An arginine in a loop just past a helix sits at the centre of this site, met by both chains of an antibody Fv. It belongs to the target, a helix-turn-helix domain-containing protein from Bacillales. Every structure and outcome here is computed, and none has been checked by experiment.

Target: MNPLFHVFTSREAAKKWGLSPNTVTQWCNRGKFQEDEARKSEKVWLVTRAGMIRLTRRDEGTKKEEK

Starting design: VH: EVQLLESGPELVRLGASVKVSCKASGYTFTNQAMYWVKQSHGKSLEWIGYILKRYSYTSYNQKFKGKATLTVDKSSSTAFMHLNSLTSEDSAVYYCARSRLGPYDNLPMAYWGQGTSVTVSS VL: DIVMTQAAPSVPVTPGESVSISCRSSKSVLDSDGNNHLYWFLQRPGQSPQLLIYRASNRFSGVPDRFSGSGSGTAFTLRISKVEAEDVGVYYCMQDLEEPFTFGGGTKLDVK

Folding the sequences together gives this model.
């Protein structure tokens, strides 16, 4: 498993999960991620796929269902 | 339409194991959680855990750690629950249920299978 | 664990009347974004559960508008106006704010 494909910036994660641009950053600032799921690198939050899955109960690219 | 079809009833012996299947059709079996729920006769519903098929990410109710194992076969769009070391307390109906991502919300357990009855005999 | 309590195990009702079913949680299920992690399910006799209400007050697709949910935090109500014979079954509340996700003990709607 290549770790580079399982870590995202908070803005990138928001886009990949179909969330508003600042949602994941707000989760980081509010401490919703566990210690092994997010860290701030310089000025940018990094989050793991595992953290995103735990908070959303879905992976990136999940198709929205209407009707 | 979305369909979750569970495997048929199981009559199994004390101490044995059983594997319940849940086949999904009519939706993209990709990145949504599949939940498993136990209903013992005359009792409420208990959440066992969930699994996402990509990366086999699992989360378990602590009560069922060591008892239940959740897996997925991506090629057949089928989720599985394996129960080990069966006792009479494991006799129950077991449901699979999947989430639905709407425009604004991810809804847990939005669609349910028909249930699989597991009876553990002495 | 968050304990979900439905104090009434059974509620008798006459068709055409309205009924309310209560659910309490041992801890608030309201998240920091203002969402109540509270869901209602119906299990008709011989059937699997079906989702009725999500996030305390929103009807799931296909659910008649005679079903409505209300409440916040630790106390929630499912209201069924003009009960029909097909509404018979057991109603469960559930929370998904914290793992383990937990269900109430159920309230059987006993249609006369």

Heavy-chain residues carry the prefix H:, light-chain residues L:, and target residues none. Numbering is sequential along each chain. The central arginine is Arg57, and the starting design is our first best design so far.

## Trial 1: H:Leu52

We change H:leucine 52 to valine in CDR-H2, where the leucine rests against Ile53, Arg58 and Asp59. What is the predicted consequence for binding?

Result: Enhanced binding is predicted, and we keep the substitution. Valine holds the same partners, while H:Arg54 gains contact with Asp59 and H:Asn31 loses a hydrogen bond to Thr62. The smaller hydrophobic side chain may let the loop settle closer.

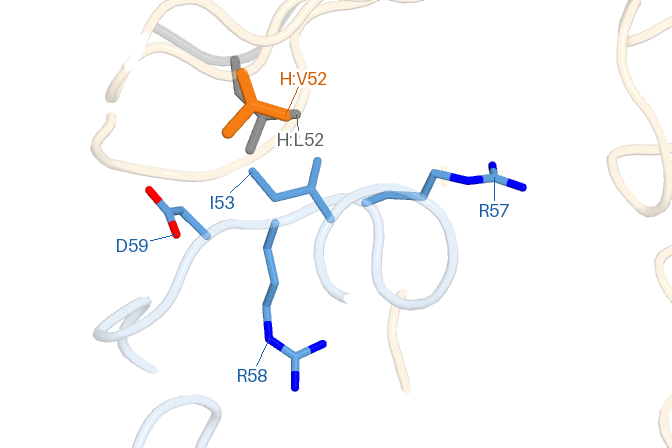
H:leucine 52 to valine beside Ile53, Arg58 and Asp59, with the old side chain gray, the new one orange and target residues blue. Dashes in these pictures mark polar contacts in a single prediction; the text counts only contacts that most of the models share.

## Trial 2: H:Ser99 and H:Arg100

In CDR-H3 we change H:serine 99 to tyrosine and H:arginine 100 to aspartate. The serine grazes Arg57 and Glu65; the arginine hydrogen-bonds to the backbone of Glu65 and Lys67. What should we expect against the best design so far?

Result: Binding is likely to be severely impaired, and we discard the pair. No reliable pose emerges. Tyrosine may crowd the loop, or Glu65 may repel aspartate.

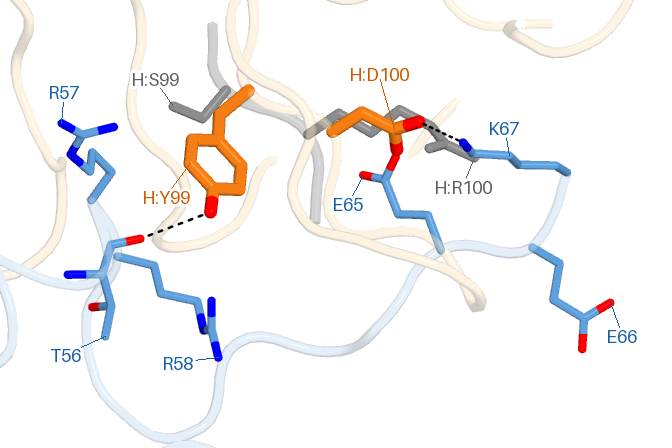
H:serine 99 to tyrosine and H:arginine 100 to aspartate, with Arg57, Glu65 and Lys67.

## Trial 3: H:Pro103

We change H:proline 103 to serine in CDR-H3, where the proline's backbone hydrogen-bonds to Lys64. Would binding be better or worse?

Result: Worse, by prediction, so proline stays. Serine only brushes Lys63, H:Gln32 loses Thr62 and Glu65, and H:Arg98 loses its salt bridge to Glu65. In this setting, proline's rigidity may help align the loop.

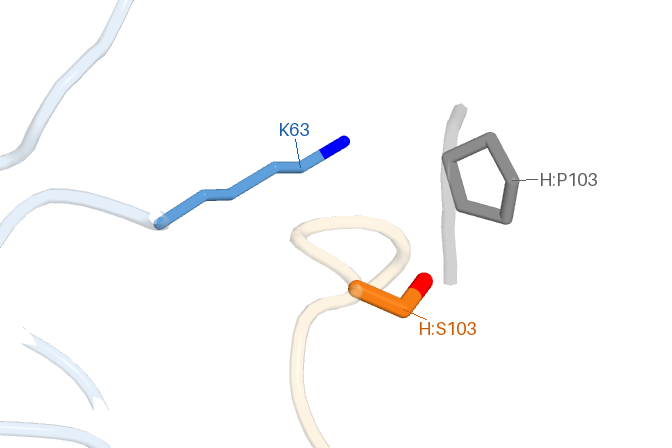
H:proline 103 to serine near Lys63, with the old binder laid onto the new pose.

## Trial 4: H:Tyr57 and H:Leu101

We change H:tyrosine 57 to leucine and H:leucine 101 to proline. The tyrosine covers Ala50 and Ile53. The leucine lies against Arg58, Thr62 and Lys64, and pairs backbone to backbone with Glu65. Would you agree that this makes a better binder?

Result: Disagree; it is predicted to bind far worse, and we drop it. No dependable pose is found. Proline lacks a backbone NH and could break the pairing, though either substitution may contribute.

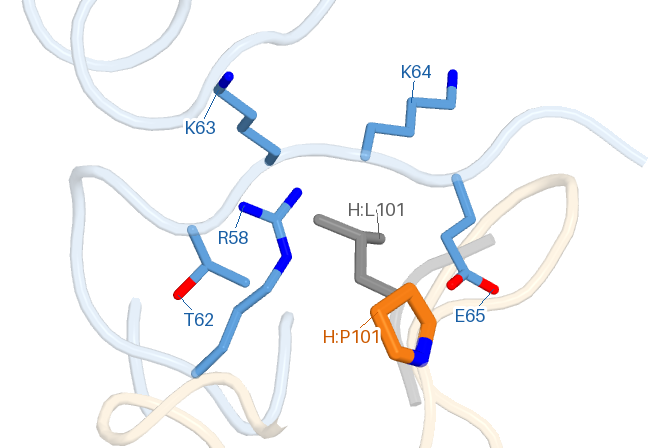
H:leucine 101 to proline, with Arg58, Thr62, Lys64 and Glu65.

## Trial 5: H:Arg100, H:Pro103 and L:His37

We change H:arginine 100 to serine, H:proline 103 to serine and L:histidine 37 to lysine. The arginine engages Glu65 and Lys67, the proline bonds to Lys64, and the histidine, in CDR-L1, has no stable partner. Is this likely to hurt?

Result: No, it is predicted to help, and all three carry forward. H:Ser100 hydrogen-bonds to Glu65 and Glu66, H:Ser103 keeps the backbone bond to Lys64, and L:Lys37 finds no lasting contact. A small hydroxyl may suit the glutamates, but credit cannot be divided. Since H:Ser103 alone fared worse, its effect seems to depend on its company.

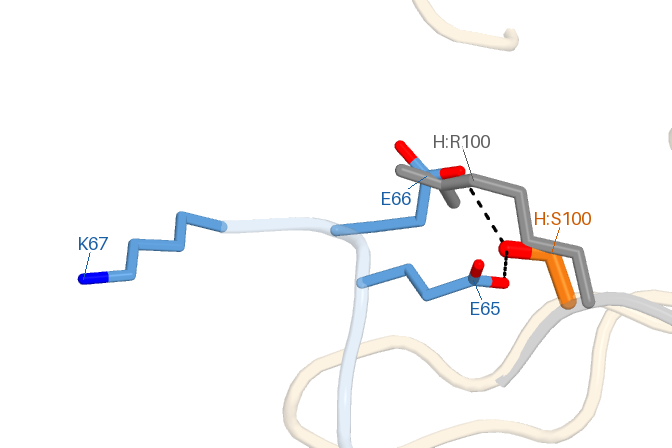
H:arginine 100 to serine, with Glu65, Glu66 and Lys67.

## Trial 6: H:Lys53 and H:Arg54

In CDR-H2 we change H:lysine 53 to arginine and H:arginine 54 to lysine. The lysine has no regular target contact; the arginine leans on Asp59. Which way does binding move?

Result: The prediction shows no clear movement, so we leave the pair behind. H:Arg53 stays unengaged, and H:Lys54 contacts Asp59 while lying near the like-charged Arg49. Conserving both charges probably alters little here.

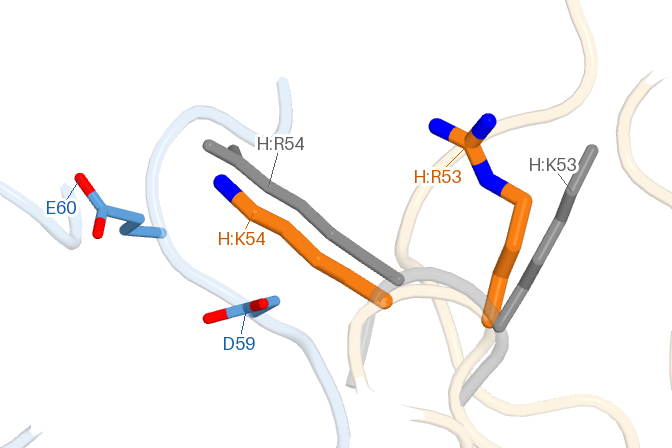
H:lysine 53 to arginine and H:arginine 54 to lysine, with Asp59 and Glu60.

## Trial 7: H:Lys53 and H:Gly102

We change H:lysine 53 to arginine and H:glycine 102 to arginine. The lysine is unengaged, and the glycine, in CDR-H3, skims Lys64 and Glu66. What follows for binding?

Result: Essentially unaltered binding is predicted, and neither is kept. H:Arg102 lies along Glu65 to Lys67, bonding to their backbone, and H:Tyr104 reaches Leu19 and Lys64. However, L:Lys37 now approaches Arg57, and repulsion may offset the added contacts.

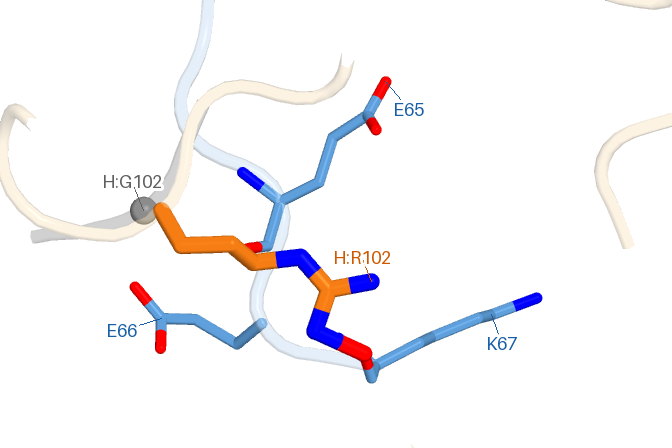
H:glycine 102 to arginine, with Glu65, Glu66 and Lys67.

## Trial 8: H:Gln32 and H:Lys53

We change H:glutamine 32 to leucine and H:lysine 53 to arginine. The glutamine, in CDR-H1, touches Thr62 and hydrogen-bonds to Glu65; the lysine has no partner. How should this compare with the best design so far?

Result: Predicted binding is comparable, so the design stays unchanged. H:Leu32 nestles against Arg58 and Thr62, while H:Arg53 remains free. Hydrophobic contact may roughly repay the lost hydrogen bond.

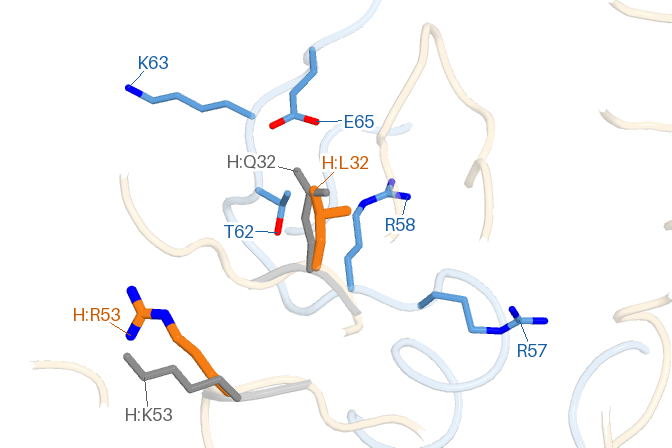
H:glutamine 32 to leucine and H:lysine 53 to arginine, with Arg58, Thr62 and Glu65.

## Trial 9: H:Gln32 and L:Phe60

We change H:glutamine 32 to leucine and L:phenylalanine 60 to alanine. The glutamine meets Thr62 and Glu65, and the phenylalanine, in CDR-L2, grazes Glu66. Better or worse?

Result: Better in the model, and we keep both. H:Leu32 again meets Arg58 and Thr62. L:Ala60 makes no lasting contact, but L:Ser61 reaches Lys67. Since leucine brought no gain with its previous partner, removing the ring may matter, perhaps by making room for the target's tail.

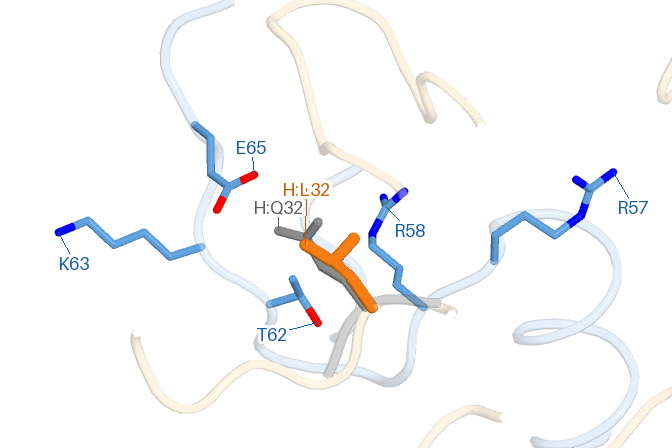
H:glutamine 32 to leucine, with Arg58, Thr62 and Glu65.

## Trial 10: H:Thr30 and H:Tyr35

In CDR-H1 we change H:threonine 30 to isoleucine and H:tyrosine 35 to threonine. The threonine brushes Thr62, and the tyrosine hydrogen-bonds to Arg57. Do you agree that binding should improve?

Result: Disagree; the prediction is far worse, and we discard both. The complex has no trustworthy pose. Threonine is probably too short to reach Arg57, although isoleucine may share the blame.

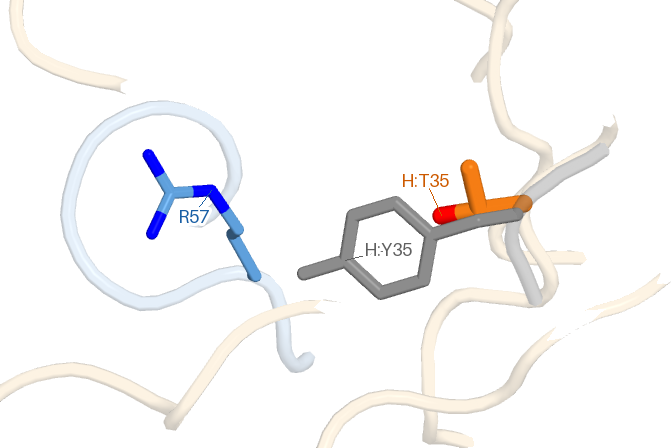
H:tyrosine 35 to threonine, with Arg57.

## Trial 11: H:Tyr35 and H:Asn106

We change H:tyrosine 35 to arginine and H:asparagine 106 to aspartate. Both old residues meet Arg57, the tyrosine by a hydrogen bond and the asparagine by close contact from CDR-H3. Will the interaction suffer?

Result: Yes, it is predicted to suffer badly, and neither is kept. H:Arg35 puts positive charge beside Arg57, and H:Asp106 only skims Thr56 to Arg58. H:Arg54 gains a salt bridge to Glu60, but L:Asp31 loses one to Lys32, and L:Asp96 no longer nestles against Arg57. Repulsion plausibly disturbs the central pocket.

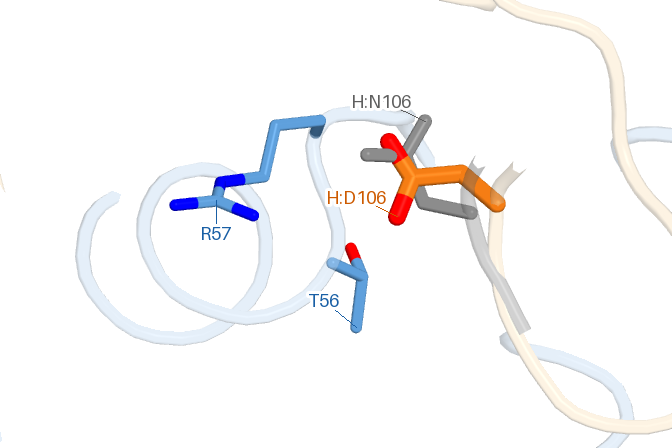
H:asparagine 106 to aspartate, with Thr56 and Arg57.

## Trial 12: H:Tyr57

We change H:tyrosine 57 to leucine alone, replacing the CDR-H2 ring that covers Ala50 and Ile53. In which direction does binding go?

Result: Downward, according to the prediction, so tyrosine stays. Leucine touches Arg49 and Ile53 but gives up Ala50, and H:Val52 loses Arg58. A broad ring probably covers this helix better. The drop is milder than in trial 4, suggesting that H:Pro101 added harm there.

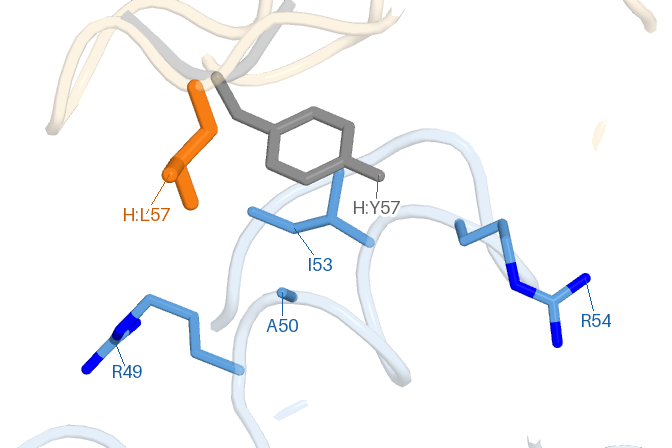
H:tyrosine 57 to leucine, with Arg49, Ala50 and Ile53.

## Trial 13: H:Asn31 and L:Asp33

We change H:asparagine 31 to tyrosine and L:aspartate 33 to tyrosine. The asparagine lies against Asp59 and pairs with its backbone. The aspartate, in CDR-L1, hydrogen-bonds to Trp27 and forms salt bridges with Arg30 and Lys32. What happens to binding?

Result: Greatly reduced binding is predicted, and we drop the pair. H:Tyr31 keeps the backbone pairing but turns toward Gly61 and Thr62. L:Tyr33 still bonds to Trp27, yet its salt bridges vanish, as does that of L:Asp31. Losing acid at this basic patch is a likely cause, despite a new bridge from H:Arg54 to Asp59.

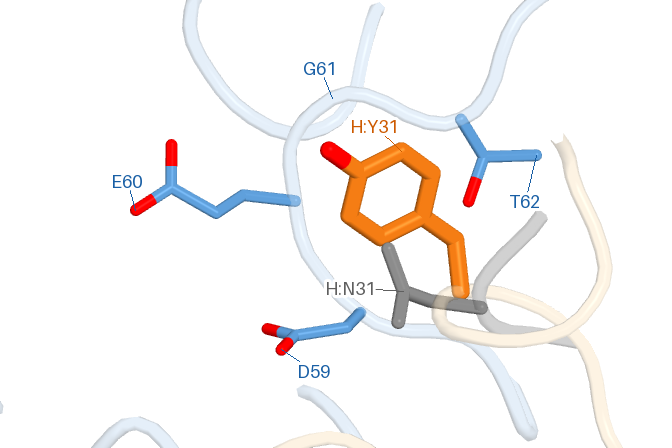
H:asparagine 31 to tyrosine, with Asp59, Gly61 and Thr62.

## Trial 14: H:Lys53 and H:Arg54

We change H:lysine 53 to arginine and H:arginine 54 to lysine, now with H:Leu32 and L:Ala60 present. The lysine is unengaged, while the arginine contacts Asp59 and sits near Arg49. What should we expect against the best design so far?

Result: Predicted binding improves, and both carry forward. Each new residue lightly touches Asp59, and L:Ser61 loses Lys67. Relief of repulsion from Arg49 may help: in trial 6, where this pair made no difference, H:Lys54 lay close to it.

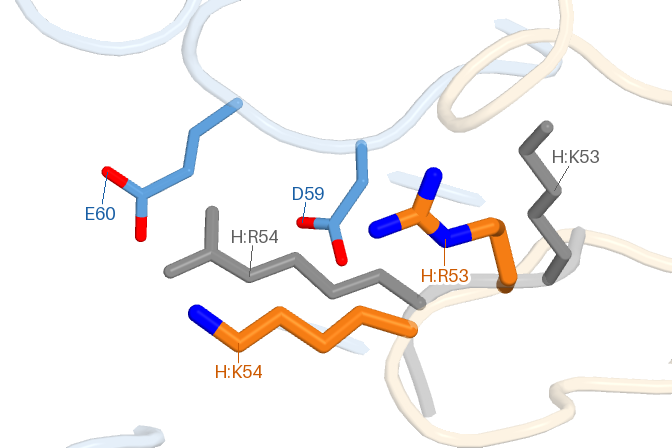
H:lysine 53 to arginine and H:arginine 54 to lysine, with Asp59 and Glu60.

## Trial 15: H:Val52 and L:Asp31

We change H:valine 52 to tryptophan and L:aspartate 31 to arginine. The valine fits against Ile53, Arg58 and Asp59; the aspartate, in CDR-L1, forms a salt bridge with Lys32. Would this help or harm?

Result: It is predicted to do great harm, so we keep neither. The pose shifts, tryptophan trades Asp59 for Arg57, and L:Arg31 has no stable partner. H:Asn31 loses its backbone pairing and H:Leu32 loses Arg58 and Thr62, though new hydrogen bonds reach Asp59. Excess bulk and reversed charge are both plausible causes.

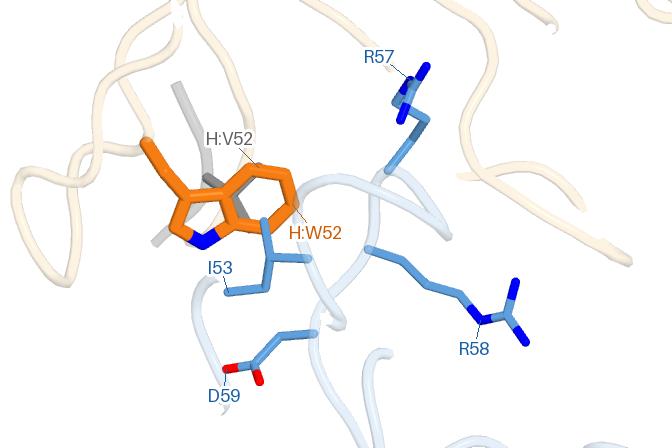
H:valine 52 to tryptophan, with Ile53, Arg57, Arg58 and Asp59.

## Trial 16: H:Tyr50 and H:Tyr55

In CDR-H2 we change H:tyrosine 50 to phenylalanine and H:tyrosine 55 to phenylalanine. The first rests on Arg57, the second on His6 and Arg49. Would you agree that this binds better?

Result: Disagree; predicted binding is worse, and the tyrosines stay. Both rings keep their partners, and H:Phe55 adds Met1 and Asp59, though H:Val52 loses Asp59. The hydroxyls may suit these polar surroundings, but the contacts do not clearly explain the drop.

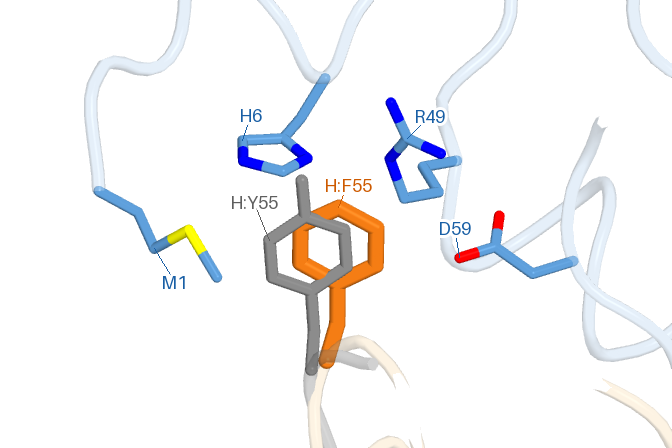
H:tyrosine 55 to phenylalanine, with Met1, His6, Arg49 and Asp59.

## Trial 17: H:Ala33, H:Val52 and L:Phe101

We change H:alanine 33 to glutamate, H:valine 52 to glutamate and L:phenylalanine 101 to glutamine. The alanine and the CDR-L3 phenylalanine flank Arg57, with the alanine also bonding to its backbone. The valine meets Ile53, Arg58 and Asp59. Is this likely to hurt?

Result: Yes, severely in the prediction, and we discard all three. The antibody adopts a different pose, with H:Glu33 bonding to Gln26 and the other two finding no lasting partners. Even beside arginines, these positions apparently need nonpolar fit more than charge.

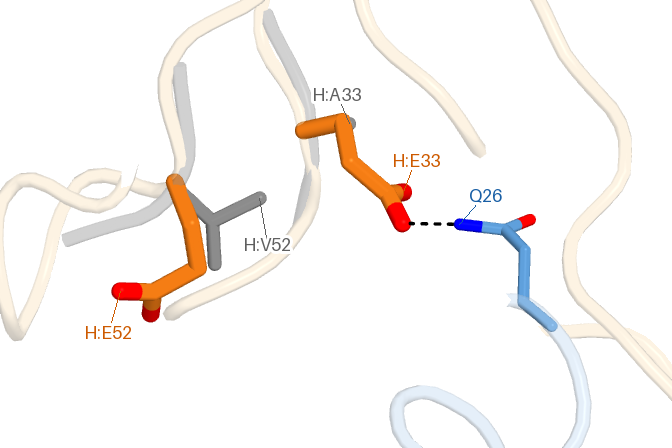
H:alanine 33 to glutamate and H:valine 52 to glutamate, with Gln26 and the old binder laid onto the new pose.

## What the target wants

The best design overall comes from trial 14. It carries H:Leu32, H:Val52, H:Arg53, H:Lys54, H:Ser100, H:Ser103, L:Lys37 and L:Ala60, and is predicted to bind far better than the start, with a confidently modelled interface.

Final design: VH: EVQLLESGPELVRLGASVKVSCKASGYTFTNLAMYWVKQSHGKSLEWIGYIVRKYSYTSYNQKFKGKATLTVDKSSSTAFMHLNSLTSEDSAVYYCARSSLGSYDNLPMAYWGQGTSVTVSS VL: DIVMTQAAPSVPVTPGESVSISCRSSKSVLDSDGNNKLYWFLQRPGQSPQLLIYRASNRASGVPDRFSGSGSGTAFTLRISKVEAEDVGVYYCMQDLEEPFTFGGGTKLDVK

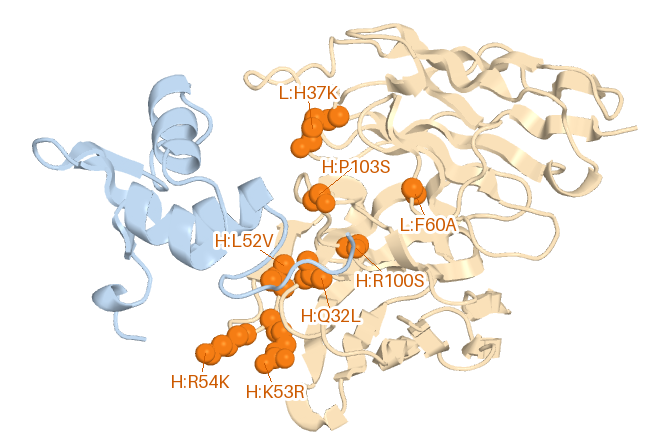
The whole final complex, with the target pale blue, the binder pale orange and side chains that differ from the start as orange spheres.

The predictions favor enclosing Arg57 with the small H:Ala33, the rings of H:Tyr50 and L:Phe101, a hydrogen bond from H:Tyr35, contact from H:Asn106 and a salt bridge from L:Asp96. Nearby, they favor a compact hydrophobic residue at H:52 and tyrosines at H:55 and H:57 against the helix.

Along the target's following loop, the modelled interface rests on backbone pairing by H:Asn31 and H:Leu101, leucines against Arg58 and Thr62, and a salt bridge from H:Asp105 to Arg58. Glu65 is met by H:Arg98 and the hydroxyls of H:Thr28 and H:Ser100. The basic patch of Arg30 and Lys32 calls for acids at L:31 and L:33.

Although most of the evidence comes from combined substitutions, the predictions argue against positive charge at H:35, bulk or charge at H:52, a large residue at H:99 paired with an acid at H:100, proline at H:101, and removing the light-chain acids.